The nanobody covered a largely nonpolar patch of adenosylmethionine decarboxylase from Hyphomicrobiales, where a helix lies beside a strand, with acidic side chains at one edge and arginines at the other. All structures and outcomes described here came from computational prediction, and none was measured experimentally.

Target sequence: MNNARFLTDSRRIIKALRQASKDAHANLLAVHHHIFTPDGGVTAFALLAESHISIHTWPESSYAALDIFMCGACDPLACLPALTSALLPSRLVITRVMRGIASCEALALASD

Starting nanobody: EVQLVESGGGLVQAGGSLRLSCVASGITLSNHLLAWYRQPPGNERDWVATIYRDKTSYADSVKGRFTVSRDNAKNTLYLQMNSLEPEDTATYYCWDGTEDIWGQGTLVTVSS

Backbone model:
């Protein structure tokens, strides 16, 4: 079950983004976040070399959306163990898109 | 036809152990994102564990007691469950997140 408390927990989310970056062998450059009122939804963005991970949470709807874009030797699926531990999804929907000739891959994730 | 079939569930006393298996046919599990979920009677489905390559993660409620693993030669995902508690009573499902395929579930009942 998706827990609304964790969808407002920016520290947990940021820790997960850092761990996911390590697990995918990505070069983490910065992490930024914003907490929205009144429901405490979090937007967080991990800036990676030629890559990124973003997350948006809607605690009022028990919902999160994530994008993972990675190029080169990085493997965006390797982000999932850390992210599932952080979000505790009851359901996770993954859409995979290969991009261009640069060997980039985007994962769009929706968590309930 | 693509199928995931769980087995190994049953009735066990608290403190006991079970090993669940999820055998795939029609697809190869190697390098796939795999997870175990469980659904307690009358409750929502909960995430239990995720495995991708050499990375694993676990829900806090099972960490240290459950171990997820994979045998690529047998095309099988496992969940070793030790120190079982009545709260672990649930139908356990395997999920291939790469293909978005669910098994039919295996019931685990833990008696006090």
């Amino acid at each position: 079950m998706n827990n609304a408390r964790f969808l407002t927990d920016s520290r947990r989310i940021i820790k997960a983004l850092r761990q996911a970056s390590k697990d995918a062998h990505a070069n983490l450059l910065a992490v930024h976040h914003h907490i929205f009122t009144p429901d405490g939804g979090v937007t967080a963005f991990a800036l990676l070399a030629e890559s990124h991970i973003s997350i948006h949470t809607w605690p009022e709807s028990s919902y999160a959306a994530l994008d993972i874009f990675m190029c080169g030797a990085c493997d965006p699926l390797a982000c999932l163990p850390a992210l599932t531990s952080a979000l505790l999804p009851s359901r996770l929907v993954i859409t995979r898109v290969m991009r261009g000739i640069a060997s980039c891959e985007a994962l769009a994730l929706a968590s309930d | 036809e693509v199928q995931l079939v769980e087995s190994g569930g049953g009735l066990v006393q608290a403190g006991g152990s079970l090993r669940l298996s999820c055998v795939a046919s029609g697809i190869t599990l190697s390098n796939h994102l795999l997870a175990w979920y469980r659904q307690p009677p009358g409750n929502e489905r909960d995430w239990v564990a995720t495995i991708y390559r050499d990375k694993t993660s676990y829900a806090d409620s099972v960490k240290g007691r459950f171990t997820v693993s994979r045998d690529n030669a047998k095309n099988t995902l496992y969940l070793q469950m030790n120190s079982l508690e009545p709260e672990d009573t649930a139908t356990y499902y395997c999920w291939d997140g790469t293909e978005d395929i669910w098994g039919q579930g295996t019931l685990v009942t833990v008696s006090s």

Residues were numbered sequentially along each chain, without an antibody numbering scheme. Initially, the binder's CDR2 lay over the target's helix around P81, framework residues W47 and Y37 met its T84–S90 stretch, and CDR3 faced the strand. Every mutation was in the binder, and each variant was compared with its parent, the best design up to that point.

The first variant combined L33->V, Y52->W and S57->W. In CDR1, L33 had touched the target's L77 and L80. In CDR2, Y52 had hydrogen-bonded to target D75 while lying against L77, A78 and P81, and S57 had bonded to the P81 backbone. The result was a large predicted loss. No reliable complex emerged, perhaps because two tryptophans crowded the helix.

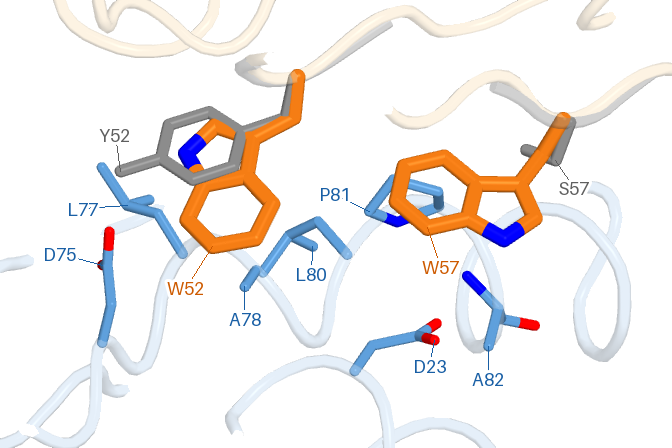
Y52->W and S57->W overlaid on the parent's pose near target D75, L77 and P81, with old side chains gray, new ones orange and target residues blue. These views use one predicted model apiece and draw its polar contacts as dashes; only those that persist from model to model count as bonds in the text.

Y52->K and S57->M replaced the same two hydrogen-bonding residues with flexible chains. This too gave a large predicted loss, with no dependable pose. Lysine could in principle pair with target D75, but it lacks a flat ring to lay against the helix.

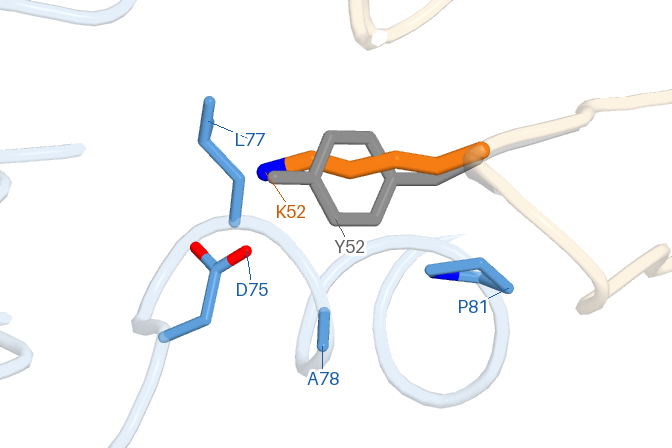
Y52->K overlaid on the parent's pose, with target D75, L77, A78 and P81.

L33->Y and Y52->W enlarged two side chains that shared the target's L77. A large predicted loss followed, and the binder could not be placed with confidence. The two rings may have competed for limited space.

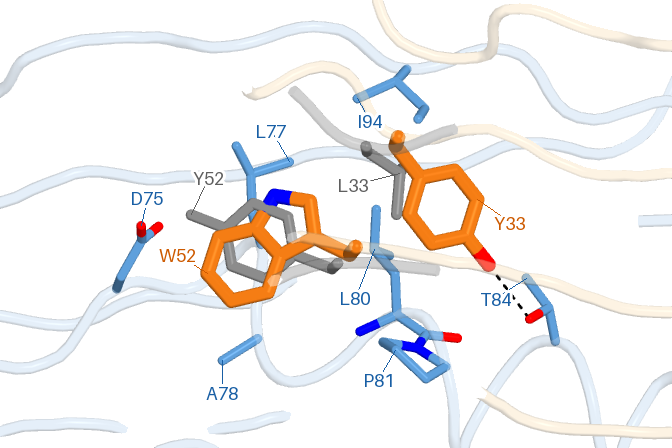
Y52->W and L33->Y beside target D75, L77, L80 and P81.

The next variant carried R53->Y, K55->Y and T98->W. R53 and K55 had formed salt bridges with target D75 and D23, respectively, while T98 in CDR3 had grazed target L77 and R96. The predicted loss was large, and the binding mode uncertain. Removing both positive charges at the acidic edge was one possible cause, and added bulk another.

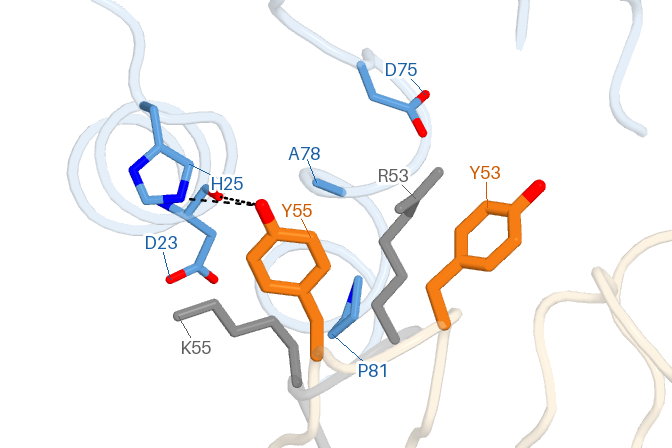
K55->Y and R53->Y near target D23, D75 and P81.

Y52->W, at the contact with target D75, was then paired with G97->S, at a CDR3 glycine that only brushed target I94. Again there was a large predicted loss and no trustworthy pose. Suspicion fell on the recurring tryptophan, although the glycine's flexibility might also have mattered.

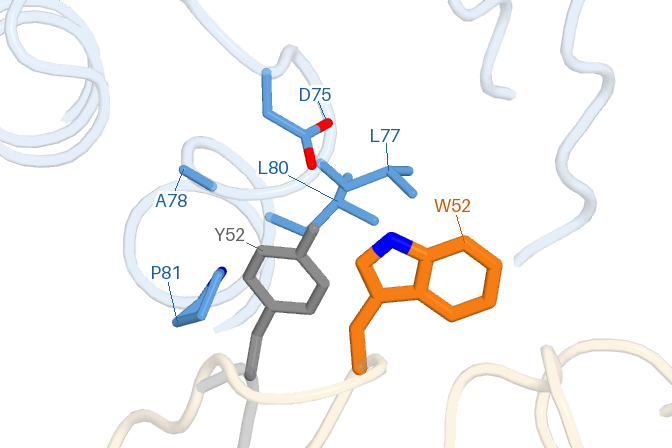
Y52->W beside target D75, L77, A78 and P81.

T56->S and G97->L altered residues with only marginal contacts, to the target's P81 and I94 respectively. The variant showed a large predicted loss and did not settle into a credible complex. The parent's contacts did not explain this.

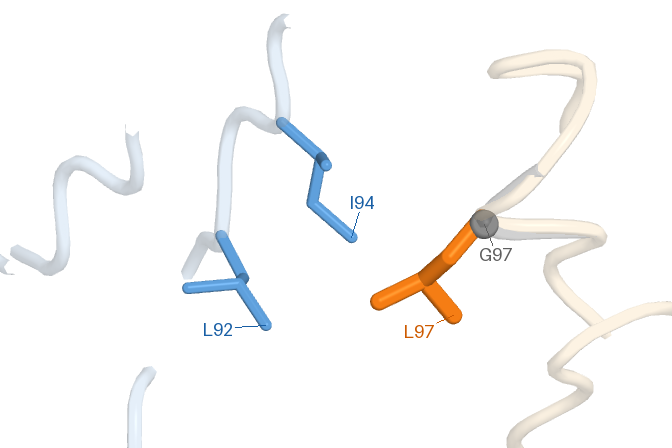
G97->L overlaid on the parent's pose, with target L92 and I94.

T50->A and K55->E removed a hydroxyl bonded to target T84 and reversed the charge paired with target D23. Together they brought a large predicted loss. A50 still touched the target's P81, but E55 placed a negative charge beside D23, making repulsion a likely contributor.

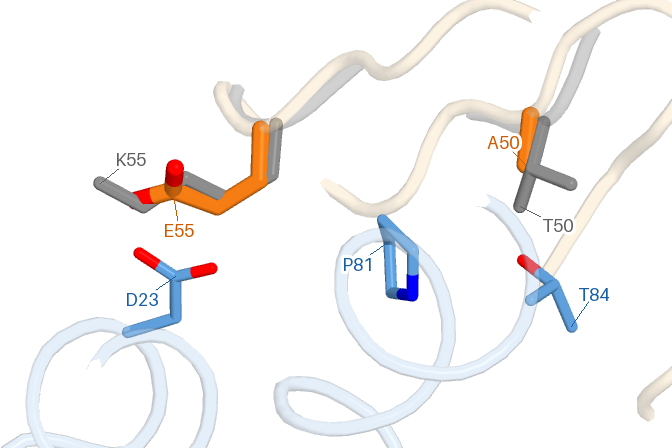
K55->E and T50->A with target D23, P81 and T84.

G97->Y and T98->I enlarged two CDR3 residues that had scarcely reached the target's I94, L77 and R96. The prediction was a large loss. Y97 met target T84 and L92, and I98 met L77, but the binder's L33 and Y37 lost contact with L77 and S90, respectively. The bulkier loop may have displaced its neighbors.

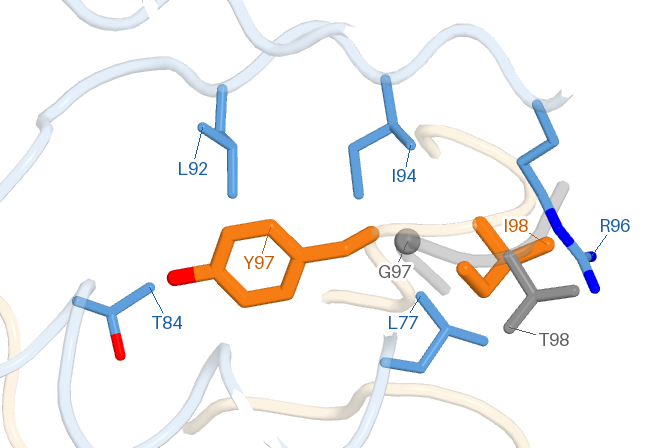
G97->Y and T98->I with target L77, T84, L92, I94 and R96.

K55->M, S57->A and T98->L replaced the salt bridge to target D23, the hydrogen bond to the P81 backbone and the faint contacts with L77 and R96. This combination yielded a predicted gain and became the parent. M55 lay against target D23 and A78, A57 against P81, and L98 against L77 and R96. Nonpolar packing apparently outweighed the lost polar bonds, which included that from binder T50 to target T84, though no single mutation could be credited.

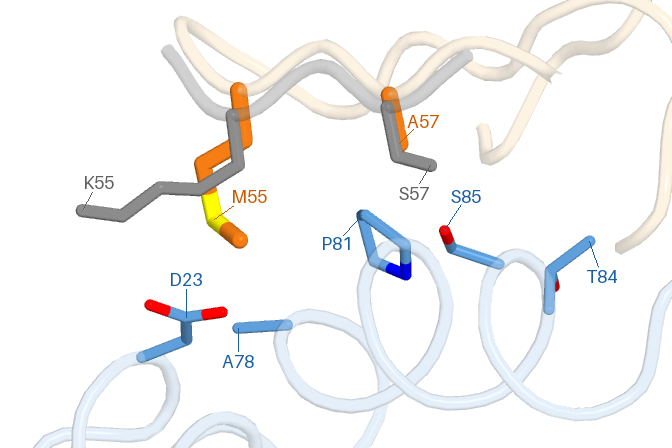
K55->M and S57->A with target D23, A78 and P81.

Y58->I and D100->L changed a residue at the fringe of target S85 and one salt-bridged to target R91. A predicted loss resulted. I58 stayed peripheral and L100 only skimmed target I94, so the missing salt bridge was the likelier cause. Recovery of binder T50's hydrogen bond did not compensate.

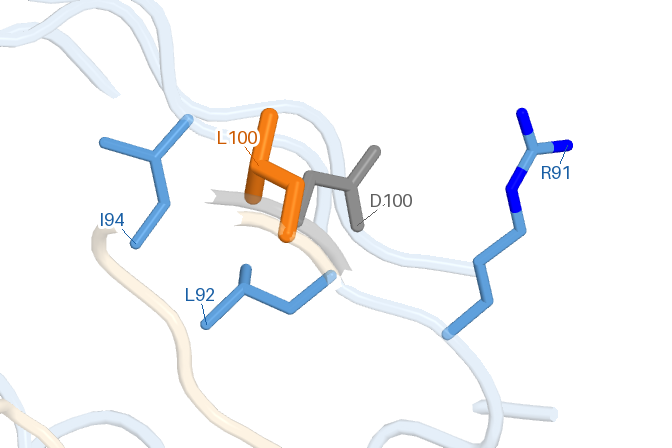
D100->L near target R91, L92 and I94.

Y52->W and L98->W put tryptophans in place of the tyrosine bonded to target D75 and the leucine lying against target L77 and R96. The predicted loss was large, with no convincing placement of the binder. Every variant containing W52 had behaved this way, suggesting a poor fit for the larger ring.

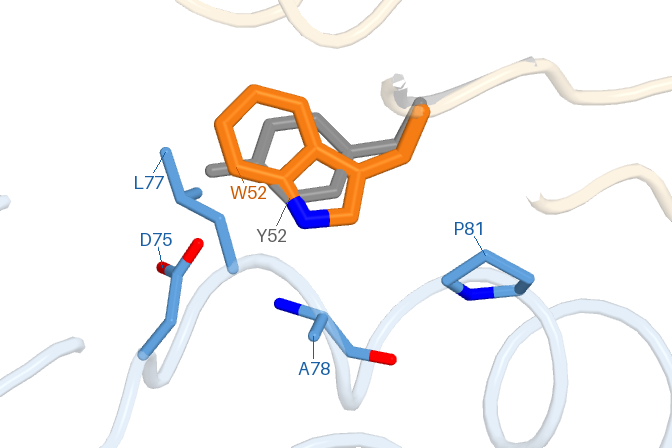
Y52->W overlaid on the parent's pose, with target D75, L77, A78 and P81.

Y52->F and Y58->H removed the hydroxyl bonded to target D75 and exchanged the ring near target S85. The outcome was a large predicted loss. F52 kept its place against the helix and H58 remained marginal, which pointed to the lost hydrogen bond without isolating it.

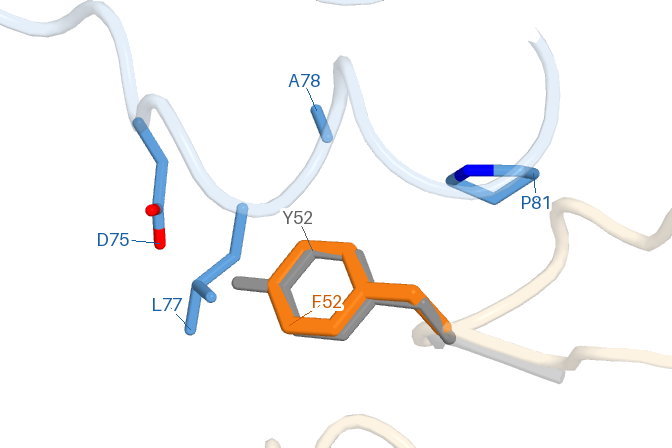
Y52->F beside target D75, L77, A78 and P81.

R53->N, W95->V and L98->W altered the salt bridge to target D75, a CDR3 contact with target L92, and the packing against L77 and R96. They produced a large predicted loss, and the binder adopted another pose. Neither N53 nor V95 held a stable contact, while W98 lay along the target's P89–L92. Changing anchors on both sides of the site may have let the binder slide.

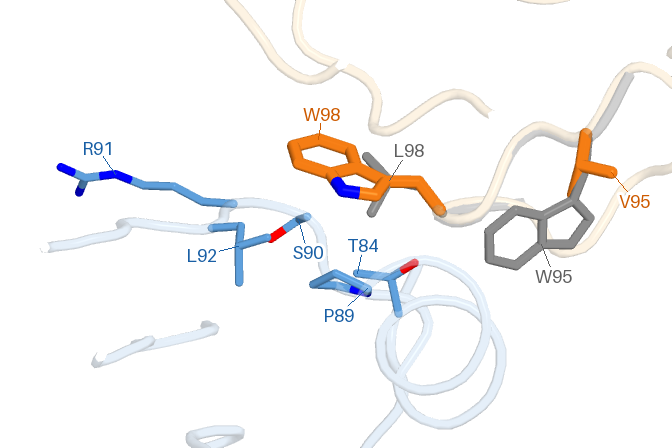
L98->W and W95->V near target P89, S90, R91 and L92, with the old binder overlaid on the new pose.

T50->V and L98->A removed a hydroxyl next to target P81 and shortened the side chain touching target L77 and R96. A large predicted loss ensued, leaving the pose unresolved. Alanine probably could not span the gap to L77, and valine offered no polar partner for target T84.

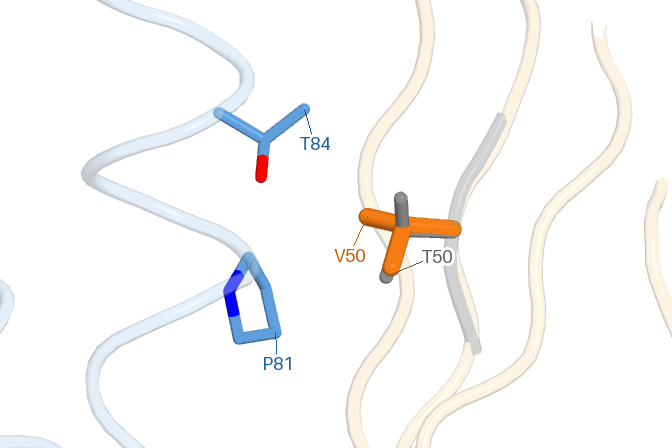
T50->V overlaid on the parent's pose, with target P81 and T84.

L33->I and M55->L reshaped nonpolar side chains, the first touching target L80 and the second D23 and A78. The pair gave a predicted gain and was carried forward. Both kept those partners, and binder L98 lost its contact with target R96. The contacts alone did not account for the gain, though the new shapes may have fitted more closely.

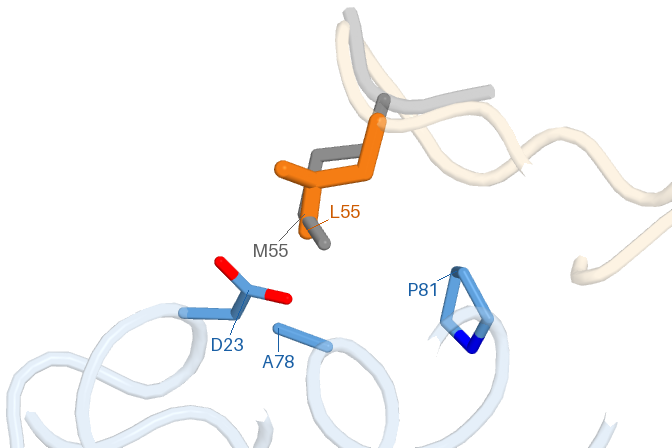
M55->L with target D23, A78 and P81.

W95->V and G97->Y shrank the residue touching target L92 and enlarged the one grazing I94. This was a predicted gain, and the variant became the parent. V95 made no lasting contact, but Y97 spread across target T84, L92 and I94. The binder's Y37 gained a hydrogen bond to the target's P89 backbone, and its T50 regained the bond to T84. Since Y97 had accompanied a loss when W95 was present, the smaller valine may have made room for it.

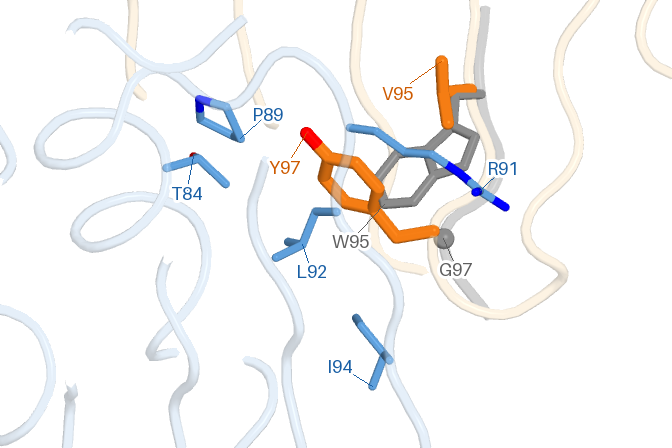
G97->Y and W95->V with target T84, P89, L92 and I94.

Y52->F and L98->W changed the tyrosine bonded to target D75 and the leucine against target L77. The variant registered a predicted loss. F52 retained its packing without the hydrogen bond, and W98 touched both L77 and R96. Elsewhere, binder Y37, R45 and Y97 lost contacts with target P89, S90 and I94, respectively. Either the missing hydroxyl or a shift caused by tryptophan could have been responsible.

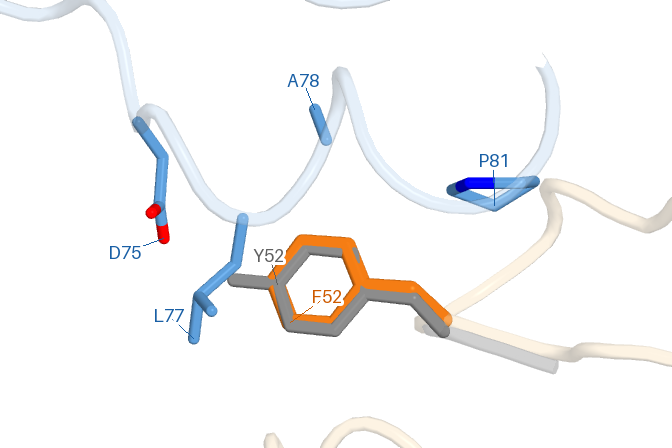
Y52->F with target D75, L77, A78 and P81.

The best design overall carried L33->I, K55->L, S57->A, W95->V, G97->Y and T98->L. It represented a large predicted gain over the starting nanobody, and its interface was modelled with confidence.

Final nanobody: EVQLVESGGGLVQAGGSLRLSCVASGITLSNHILAWYRQPPGNERDWVATIYRDLTAYADSVKGRFTVSRDNAKNTLYLQMNSLEPEDTATYYCVDYLEDIWGQGTLVTVSS

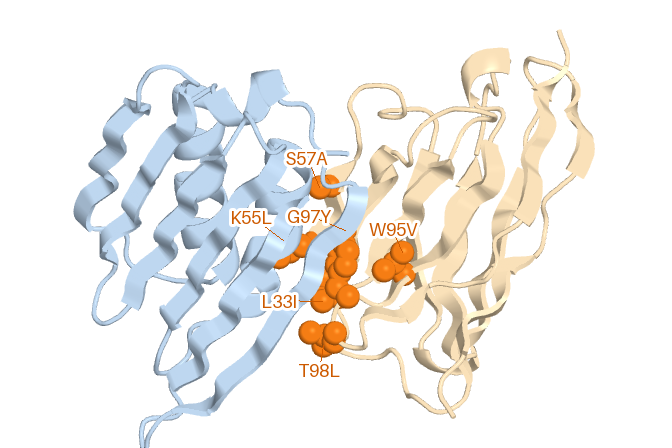
The whole final complex, with the target pale blue, the binder pale orange and side chains that differ from the start shown as orange spheres.

The predictions favored a nonpolar center held by polar anchors. At binder position 52 they favored tyrosine, which offered both a ring for the target's helix and a hydroxyl for its D75. The best design also kept salt bridges from binder R53 to target D75 and from binder D100 to target R91. Binder T50 and W47 met the target around T84, while Y37 and R45 bonded to its backbone at P89 and S90.

Around the target's L77–P81, the preferred binder side chains were aliphatic: isoleucine at 33, leucine at 55 and 98, and alanine at 57. Over the target's L92 and I94, tyrosine at 97 was favored in combination with valine at 95. The predictions argued against replacing Y52, putting tryptophan at 98, placing an acid beside target D23, or giving up the salt bridges of R53 and D100. Because mutations were always made in groups, these preferences remained inferences from combinations.